Mutations in a minibinder against a Bacillota GNAT acetyltransferase domain

A glycine at the entrance to a helix marked the binding site on the target, an acetyltransferase (GNAT) domain-containing protein from Bacillota. An 81-residue minibinder was modelled against this site and mutated one position at a time, with each variant compared with its parent, the best design up to that point. All structures and binding effects described here were computed rather than measured.

Target sequence, possibly a single domain of the protein: MHMIVIKEDVQLPFDQTLALFENVHWTAYTREPDILEKAIQNSLKVWTAWKGEQLVGLVRVVGDGLTIIYIQDILVLENYQRQGVGSQLLQKVLKEYQSVRQIILLTDDTDITQKFYEKNGLVQTADFQLMTYMKK

Starting binder sequence: PSERAKEILAALQAKLAEYEADPDSPPLKNAVIDLIEKLFGDEGINRLYEGVENDDLPFPEAMRRAVEEEGAKAGLLPPVQ

This is the structural model for those sequences.
Amino acid sequence: MHMIVIKEDVQLPFDQTLALFENVHWTAYTREPDILEKAIQNSLKVWTAWKGEQLVGLVRVVGDGLTIIYIQDILVLENYQRQGVGSQLLQKVLKEYQSVRQIILLTDDTDITQKFYEKNGLVQTADFQLMTYMKK
Amino acid sequence: PSERAKEILAALQAKLAEYEADPDSPPLKNAVIDLIEKLFGDEGINRLYEGVENDDLPFPEAMRRAVEEEGAKAGLLPPVQ
Repeated sequence: MHMIVIKEDVQLPFDQTLALFENVHWTAYTREPDILEKAIQNSLKVWTAWKGEQLVGLVRVVGDGLTIIYIQDILVLENYQRQGVGSQLLQKVLKEYQSVRQIILLTDDTDITQKFYEKNGLVQTADFQLMTYMKK
Repeated sequence: PSERAKEILAALQAKLAEYEADPDSPPLKNAVIDLIEKLFGDEGINRLYEGVENDDLPFPEAMRRAVEEEGAKAGLLPPVQ
């Protein structure tokens, strides 16, 4: 029985990475795999979660690493969700960038997602009278 | 159990007590996580986060349980009842 191990700065096997995005139904990414691969390569940092040789999750961040970190992806294979993998990945980001003033993300407006981030110590920007704007 | 493991356990128990008294402190949380990893490796880390996600435990409770269980398995603490 293999434990979950978090790694950083590893060569990502793109076939497993693409399968992870497909497993969680992020079709906007998987329709353009060459762009996804380049986006991951251009990211500030990626942590990966492994069970043996199987990639079971990842977190990908962008930003300058000094004043802002944007958490673009936290993905966990469906069969490995709710087993601590997502929280392990998120806590790696929060620890690495604990001195960065803005660590932010956009996420689904669901109870499950809200509880996940709040149990890990994040707060909603609306509670601090901040607004988010996006391109349509 | 080695003398080094006993020293790390003592540091971990002291830091966890500090964190339990100030659970909103990111530096204390990170220090406890680091000591759990140092003493118990991936097994301790996996047990900690299982408590947080699967059992919905606050971090201090998840840490305390992981330390007691992994410490018992390593022969550093009494068996868990």

In the starting model, the binder's third helix lay against the target's Arg82 to Gly84 loop and the helix following it, and also reached target Met3 and Ile4. The binder's second helix met target Lys95 and Gln98, its fourth helix met Gln91, and the loop before the fourth helix met Lys119.

1. Relative to the starting design, Tyr49Ser made the predicted interaction much weaker. Tyr49, on the binder's third helix, had rested against target Gly84, Ser87, Gln88 and Gln91. With serine, the binder could not be placed reliably. Serine retains a hydroxyl but has no ring, and probably could not cover this stretch of the target.

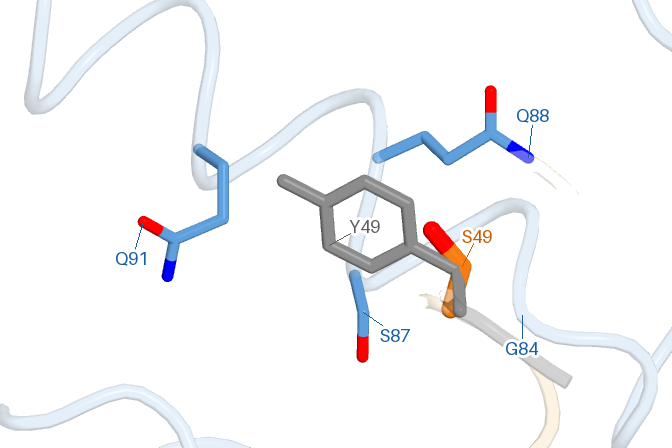
Tyr49Ser, with the old side chain in gray, the new one in orange, and target Gly84, Ser87, Gln88 and Gln91 in blue. Only one of the repeated predictions is pictured each time, with dashes for its possible hydrogen bonds; the discussion ignores those that don't recur across predictions.

2. With Phe59Tyr, the complex was predicted to form more readily, and this variant became the parent. The ring on the binder's fourth helix kept its contact with target Gln91 and now also touched and hydrogen-bonded to Asn120. Nearby, the backbone of binder Asp56 gained a hydrogen bond to target Lys119. The added hydroxyl apparently reached a polar partner without sacrificing the ring's packing.

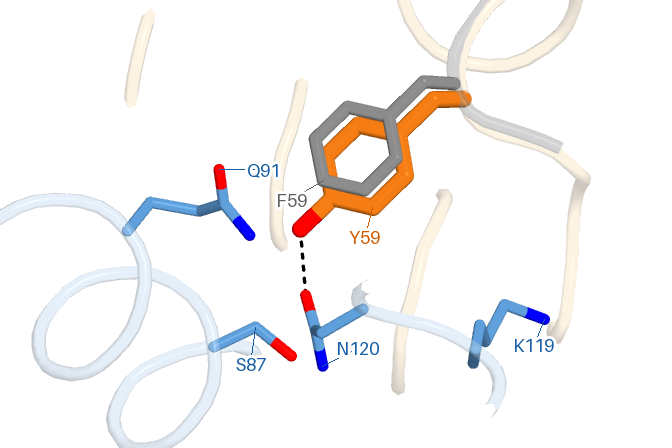
Phe59Tyr with target Ser87, Gln91, Lys119 and Asn120.

3. Computationally, the binder carrying Leu57Arg bound far less favorably than the parent. This loop leucine had hydrogen-bonded through its backbone to target Lys119, and the variant gave no dependable model of the complex. A backbone bond does not explain a side-chain preference, though a new positive charge near the lysine may have been repelled.

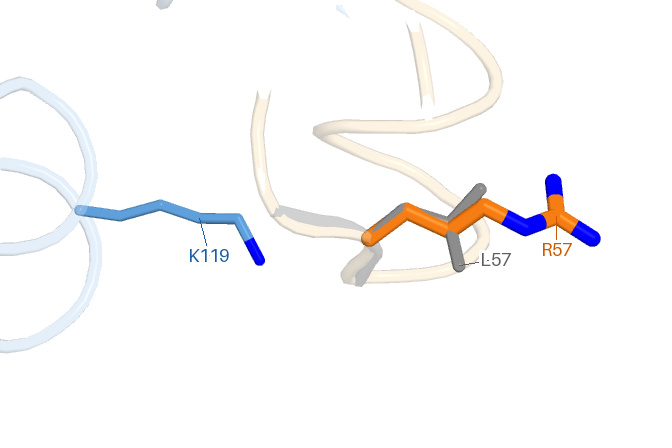
Leu57Arg laid onto the parent's pose, beside target Lys119.

4. Under Asp56Trp, predicted binding was severely impaired. The aspartate in the binder's loop had formed salt bridges with target Lys115 and Lys119. Tryptophan lay against both lysines and kept the backbone hydrogen bond to Lys119, but the salt bridges disappeared, as did the packing of binder Tyr59 against target Asn120. Bulk seemed a poor substitute for a complementary charge.

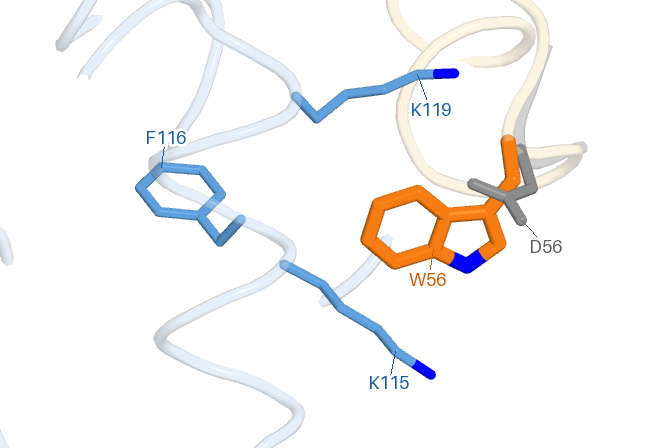
Asp56Trp with target Lys115, Phe116 and Lys119.

5. The Lys29Asp variant had a much lower predicted affinity than the parent. Lys29, on the binder's second helix, had only grazed target Gln91 and Asn120, yet the variant's placement became uncertain. Such light contacts did not account for the loss. The charge reversal or aspartate's low helix propensity may have contributed.

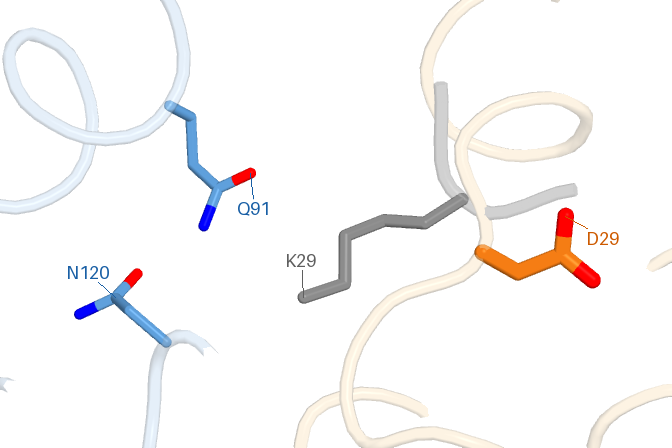
Lys29Asp with target Gln91 and Asn120.

6. Introducing Glu43Leu gave far looser predicted binding. Glu43, early in the binder's third helix, had leaned against target Met3. Leucine might seem a natural partner for methionine, but no credible bound arrangement emerged, and that contact alone did not reveal why.

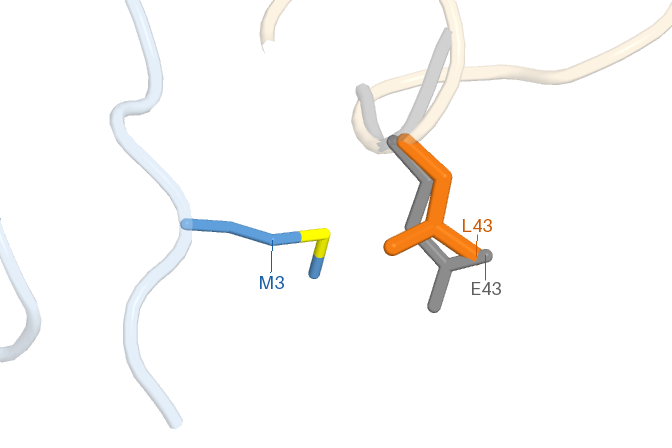
Glu43Leu laid onto the parent's pose, beside target Met3.

7. Relative to the parent, Glu43Phe greatly weakened the modelled interaction. An aromatic ring in place of the glutamate beside target Met3 again left the binder without a reliable position. Both hydrophobic replacements fared alike, suggesting that glutamate's charge or polarity mattered in a way its direct contact did not show.

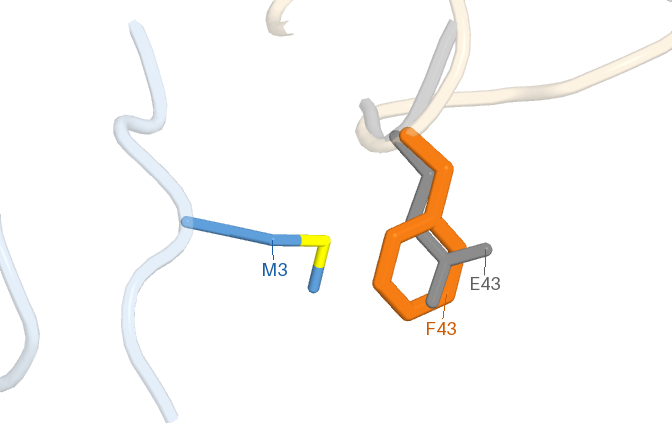
Phenylalanine from Glu43Phe near target Met3, with the variant superimposed on the parent's pose.

8. When the binder underwent Tyr49Leu, its complex was expected to form much less readily. No trustworthy pose remained to compare with tyrosine's contacts along target Gly84, Ser87, Gln88 and Gln91. Leucine is hydrophobic and suits helices, so those properties were apparently insufficient without tyrosine's flat shape, reach or hydroxyl.

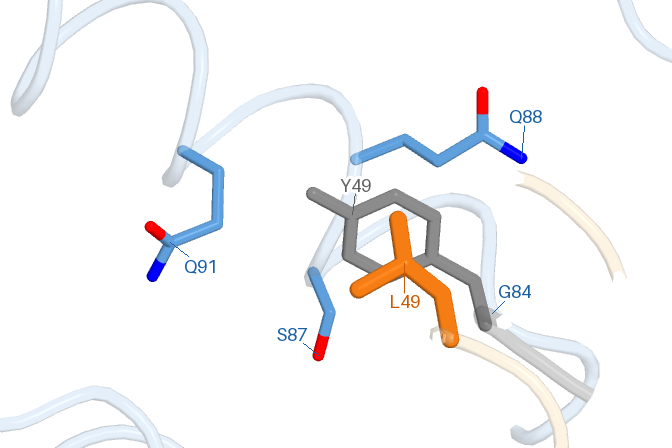
Tyr49Leu with target Gly84, Ser87, Gln88 and Gln91.

9. In the computation, the Tyr49His binder compared very unfavorably with the parent. Histidine kept a flat, polar ring at the position facing target Gly84, Ser87, Gln88 and Gln91, but the complex could not be modelled with confidence. Its smaller ring may have been unable to span the same surface.

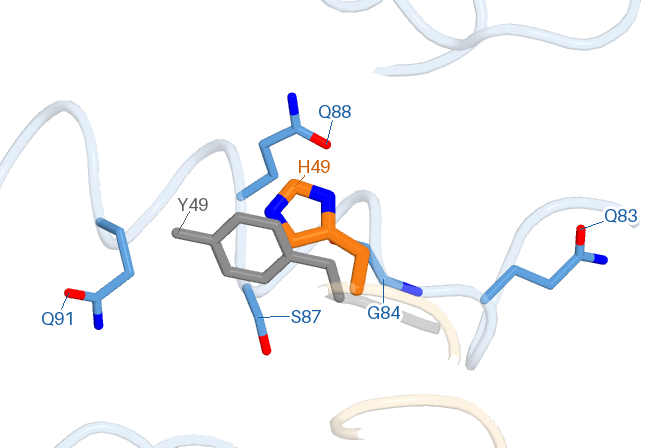
Tyr49His laid onto the parent's pose, with target Gln83, Gly84, Ser87, Gln88 and Gln91.

10. Under Asn54Ala, predicted binding was greatly improved, and the mutation was carried forward with Phe59Tyr. In the parent, Asn54 at the end of the binder's third helix had only brushed target Arg82. With alanine, the backbones of the two residues formed a hydrogen bond. A small, helix-favoring side chain plausibly steadied this turn and let it settle against the target loop.

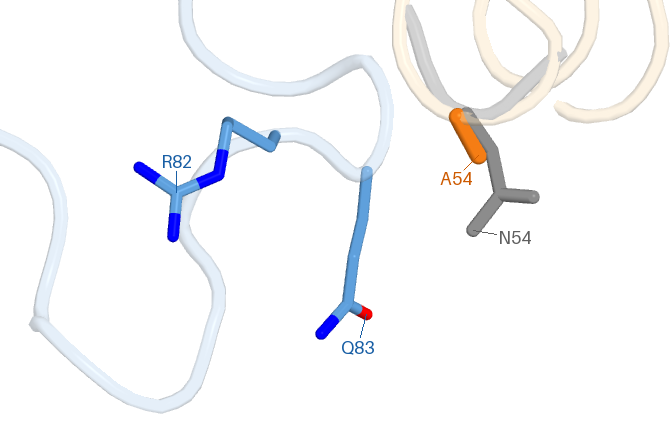
Asn54Ala with target Arg82 and Gln83.

11. For the Tyr49Trp variant, computed affinity was far below the parent's. Replacing the tyrosine that lay on target Gly84, Ser87, Gln88 and Gln91 with a larger aromatic left the binding mode unresolved. Together with the smaller replacements, this suggested that the surface required a particular fit that extra ring area could not supply.

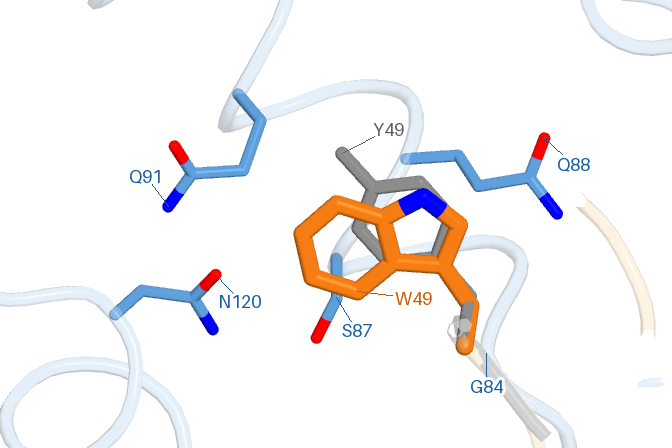
Tyr49Trp with target Gly84, Ser87, Gln88, Gln91 and Asn120.

12. Introducing Ala54Gly loosened predicted binding. Glycine kept the backbone hydrogen bond with target Arg82, so the contacts did not explain the decline. Its flexibility may have made the end of the binder helix less stable, which would fit alanine outperforming both glycine and asparagine here.

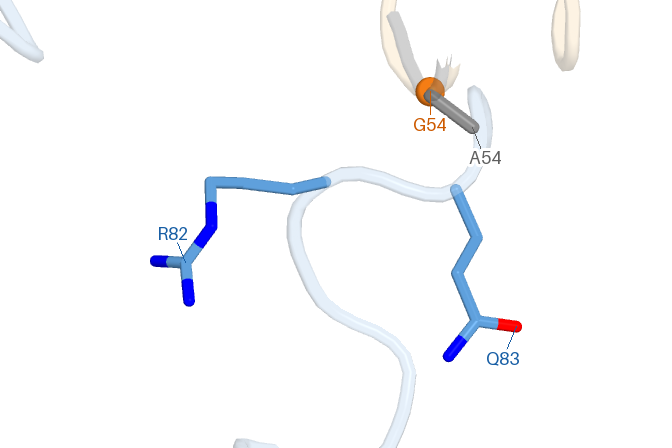
Ala54Gly with target Arg82 and Gln83.

13. Compared with the parent, Tyr49Gln made the predicted interaction far weaker. Glutamine could in principle hydrogen-bond with target Ser87, Gln88 or Gln91, but no convincing complex resulted. Tyrosine had engaged these residues and Gly84 through packing, which a flexible polar chain probably could not reproduce.

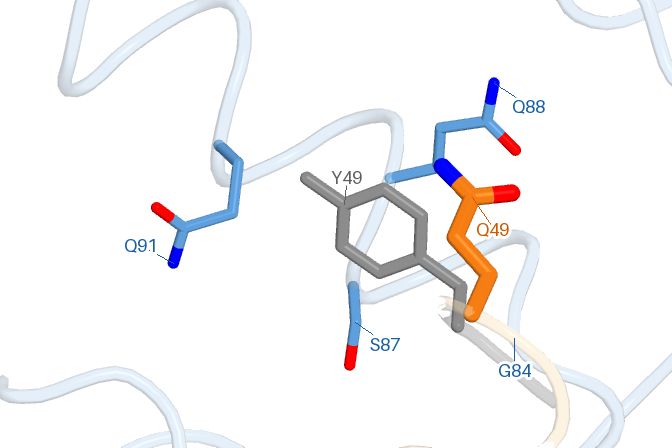
Tyr49Gln laid onto the parent's pose, with target Gly84, Ser87, Gln88 and Gln91.

14. With Asn30Phe, the complex was predicted to form more readily, and the mutation joined Asn54Ala and Phe59Tyr in the parent. Asn30, on the binder's second helix, had touched target Lys95 and hydrogen-bonded to Gln98. Phenylalanine gave up that bond but lay against both residues and reached target Leu94. Covering the leucine and the aliphatic parts of its neighbors likely outweighed the lost polar contact.

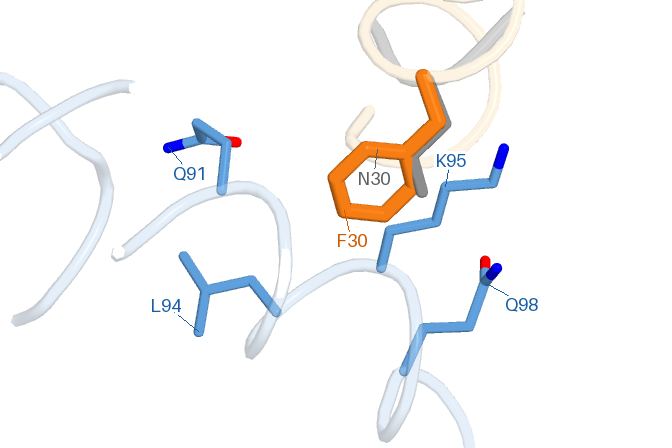
Asn30Phe with target Gln91, Leu94, Lys95 and Gln98.

15. Computationally, the binder carrying Glu37Lys bound much less favorably than the parent. Glu37, on the second helix, had made only marginal contact with target Lys92, and the new lysine found no consistent partner. So little lost contact hardly explained the drop, but repulsion from target Lys92 and the nearby Lys95 could have acted at a distance.

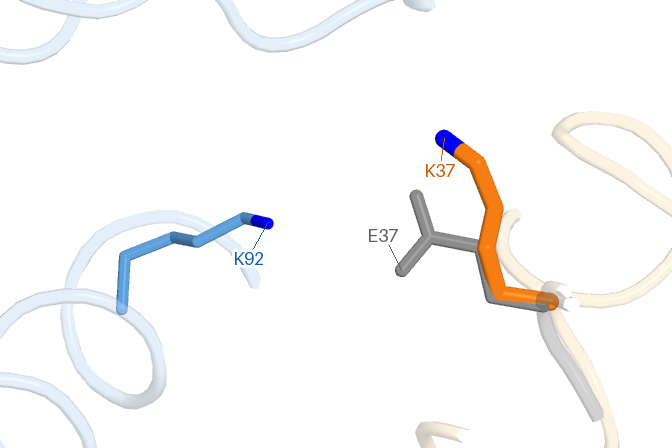
Glu37Lys with target Lys92.

16. Under Glu53His, modelled binding was sharply impaired. Glu53, on the binder's third helix, had nestled against target Arg82, Gln83, Gly84 and Ser87, hydrogen-bonding to the backbones of Gln83, Gly84 and Ser87 and to the Ser87 side chain. A carboxylate suits the exposed amide groups at the start of a helix, and histidine probably could not fill that role, since it merely touched Arg82 and Gly84. Binder Ala54 also lost its bond to target Arg82, and binder Tyr59 its packing against Asn120. A new hydrogen bond from binder Lys29 to target Gln91 did not compensate.

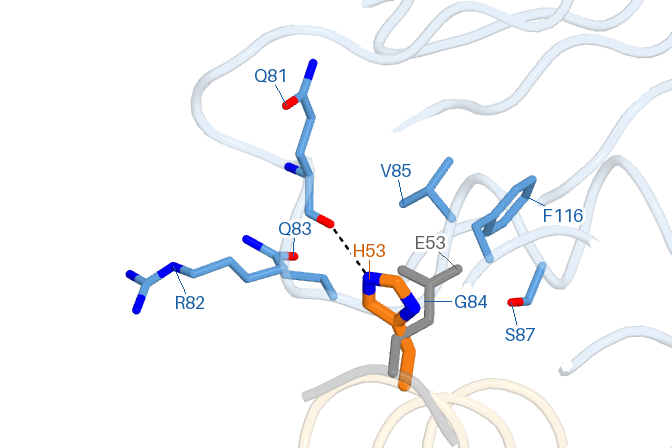
Glu53His with target Gln81 through Val85, Ser87 and Phe116.

17. The Glu53Asp variant had a lower predicted affinity than the parent. Aspartate kept hydrogen bonds to the target's Gly84 backbone and Ser87 side chain but lost those to the Gln83 and Ser87 backbones. The backbones of binder Asp56 and Leu57 also released target Lys119, while binder Asn46 gained contact with target Met3. Keeping the charge seemed to limit the damage compared with histidine, but the shorter chain apparently lacked the necessary reach.

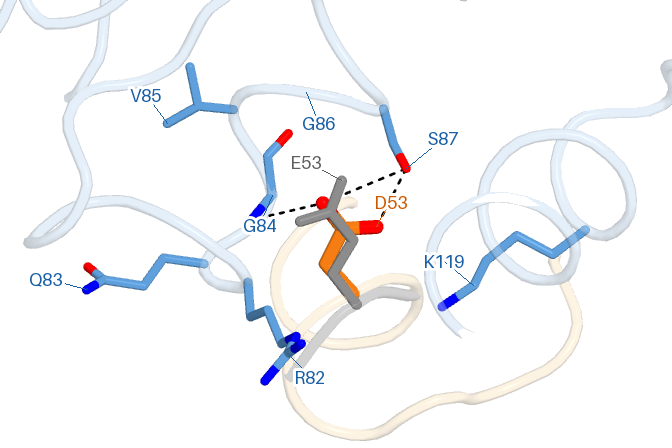
Glu53Asp with target Arg82 through Ser87 and Lys119.

The best design overall was variant 14, which combined Asn30Phe, Asn54Ala and Phe59Tyr. It ranked far above the starting design in predicted binding, and its interface was modelled with confidence.

Final binder sequence: PSERAKEILAALQAKLAEYEADPDSPPLKFAVIDLIEKLFGDEGINRLYEGVEADDLPYPEAMRRAVEEEGAKAGLLPPVQ

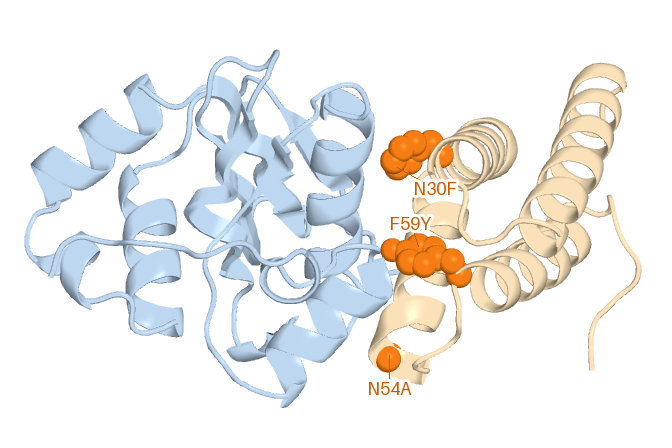
The final complex, with the target in pale blue, the binder in pale orange, and the side chains from Asn30Phe, Asn54Ala and Phe59Tyr as orange spheres.

The predictions favored a binder anchored around target Gly84 and the helix following it. Binder position 53 called for glutamate, whose carboxylate reached the target backbone there, and position 49 for tyrosine, lying along Gly84, Ser87, Gln88 and Gln91. Around this core, the preferred binder residues were a small, helix-forming alanine at 54 beside target Arg82, a phenylalanine at 30 over target Leu94, Lys95 and Gln98, and a tyrosine at 59 with its hydroxyl available to target Asn120. Acidic side chains matched the target's lysines, with binder Asp56 pairing with Lys115 and Lys119, and Asp34, which was never varied, with Lys95.

The predictions argued against smaller, larger or nonaromatic substitutes for binder Tyr49, against shortening or neutralizing Glu53, and against glycine at 54 or tryptophan at 56. They also disfavored positive charges at binder positions 37 and 57, both near target lysines. Lys29 and Glu43 were best left alone despite their modest contacts, since an acid at the former or a hydrophobic residue at the latter carried a large predicted cost.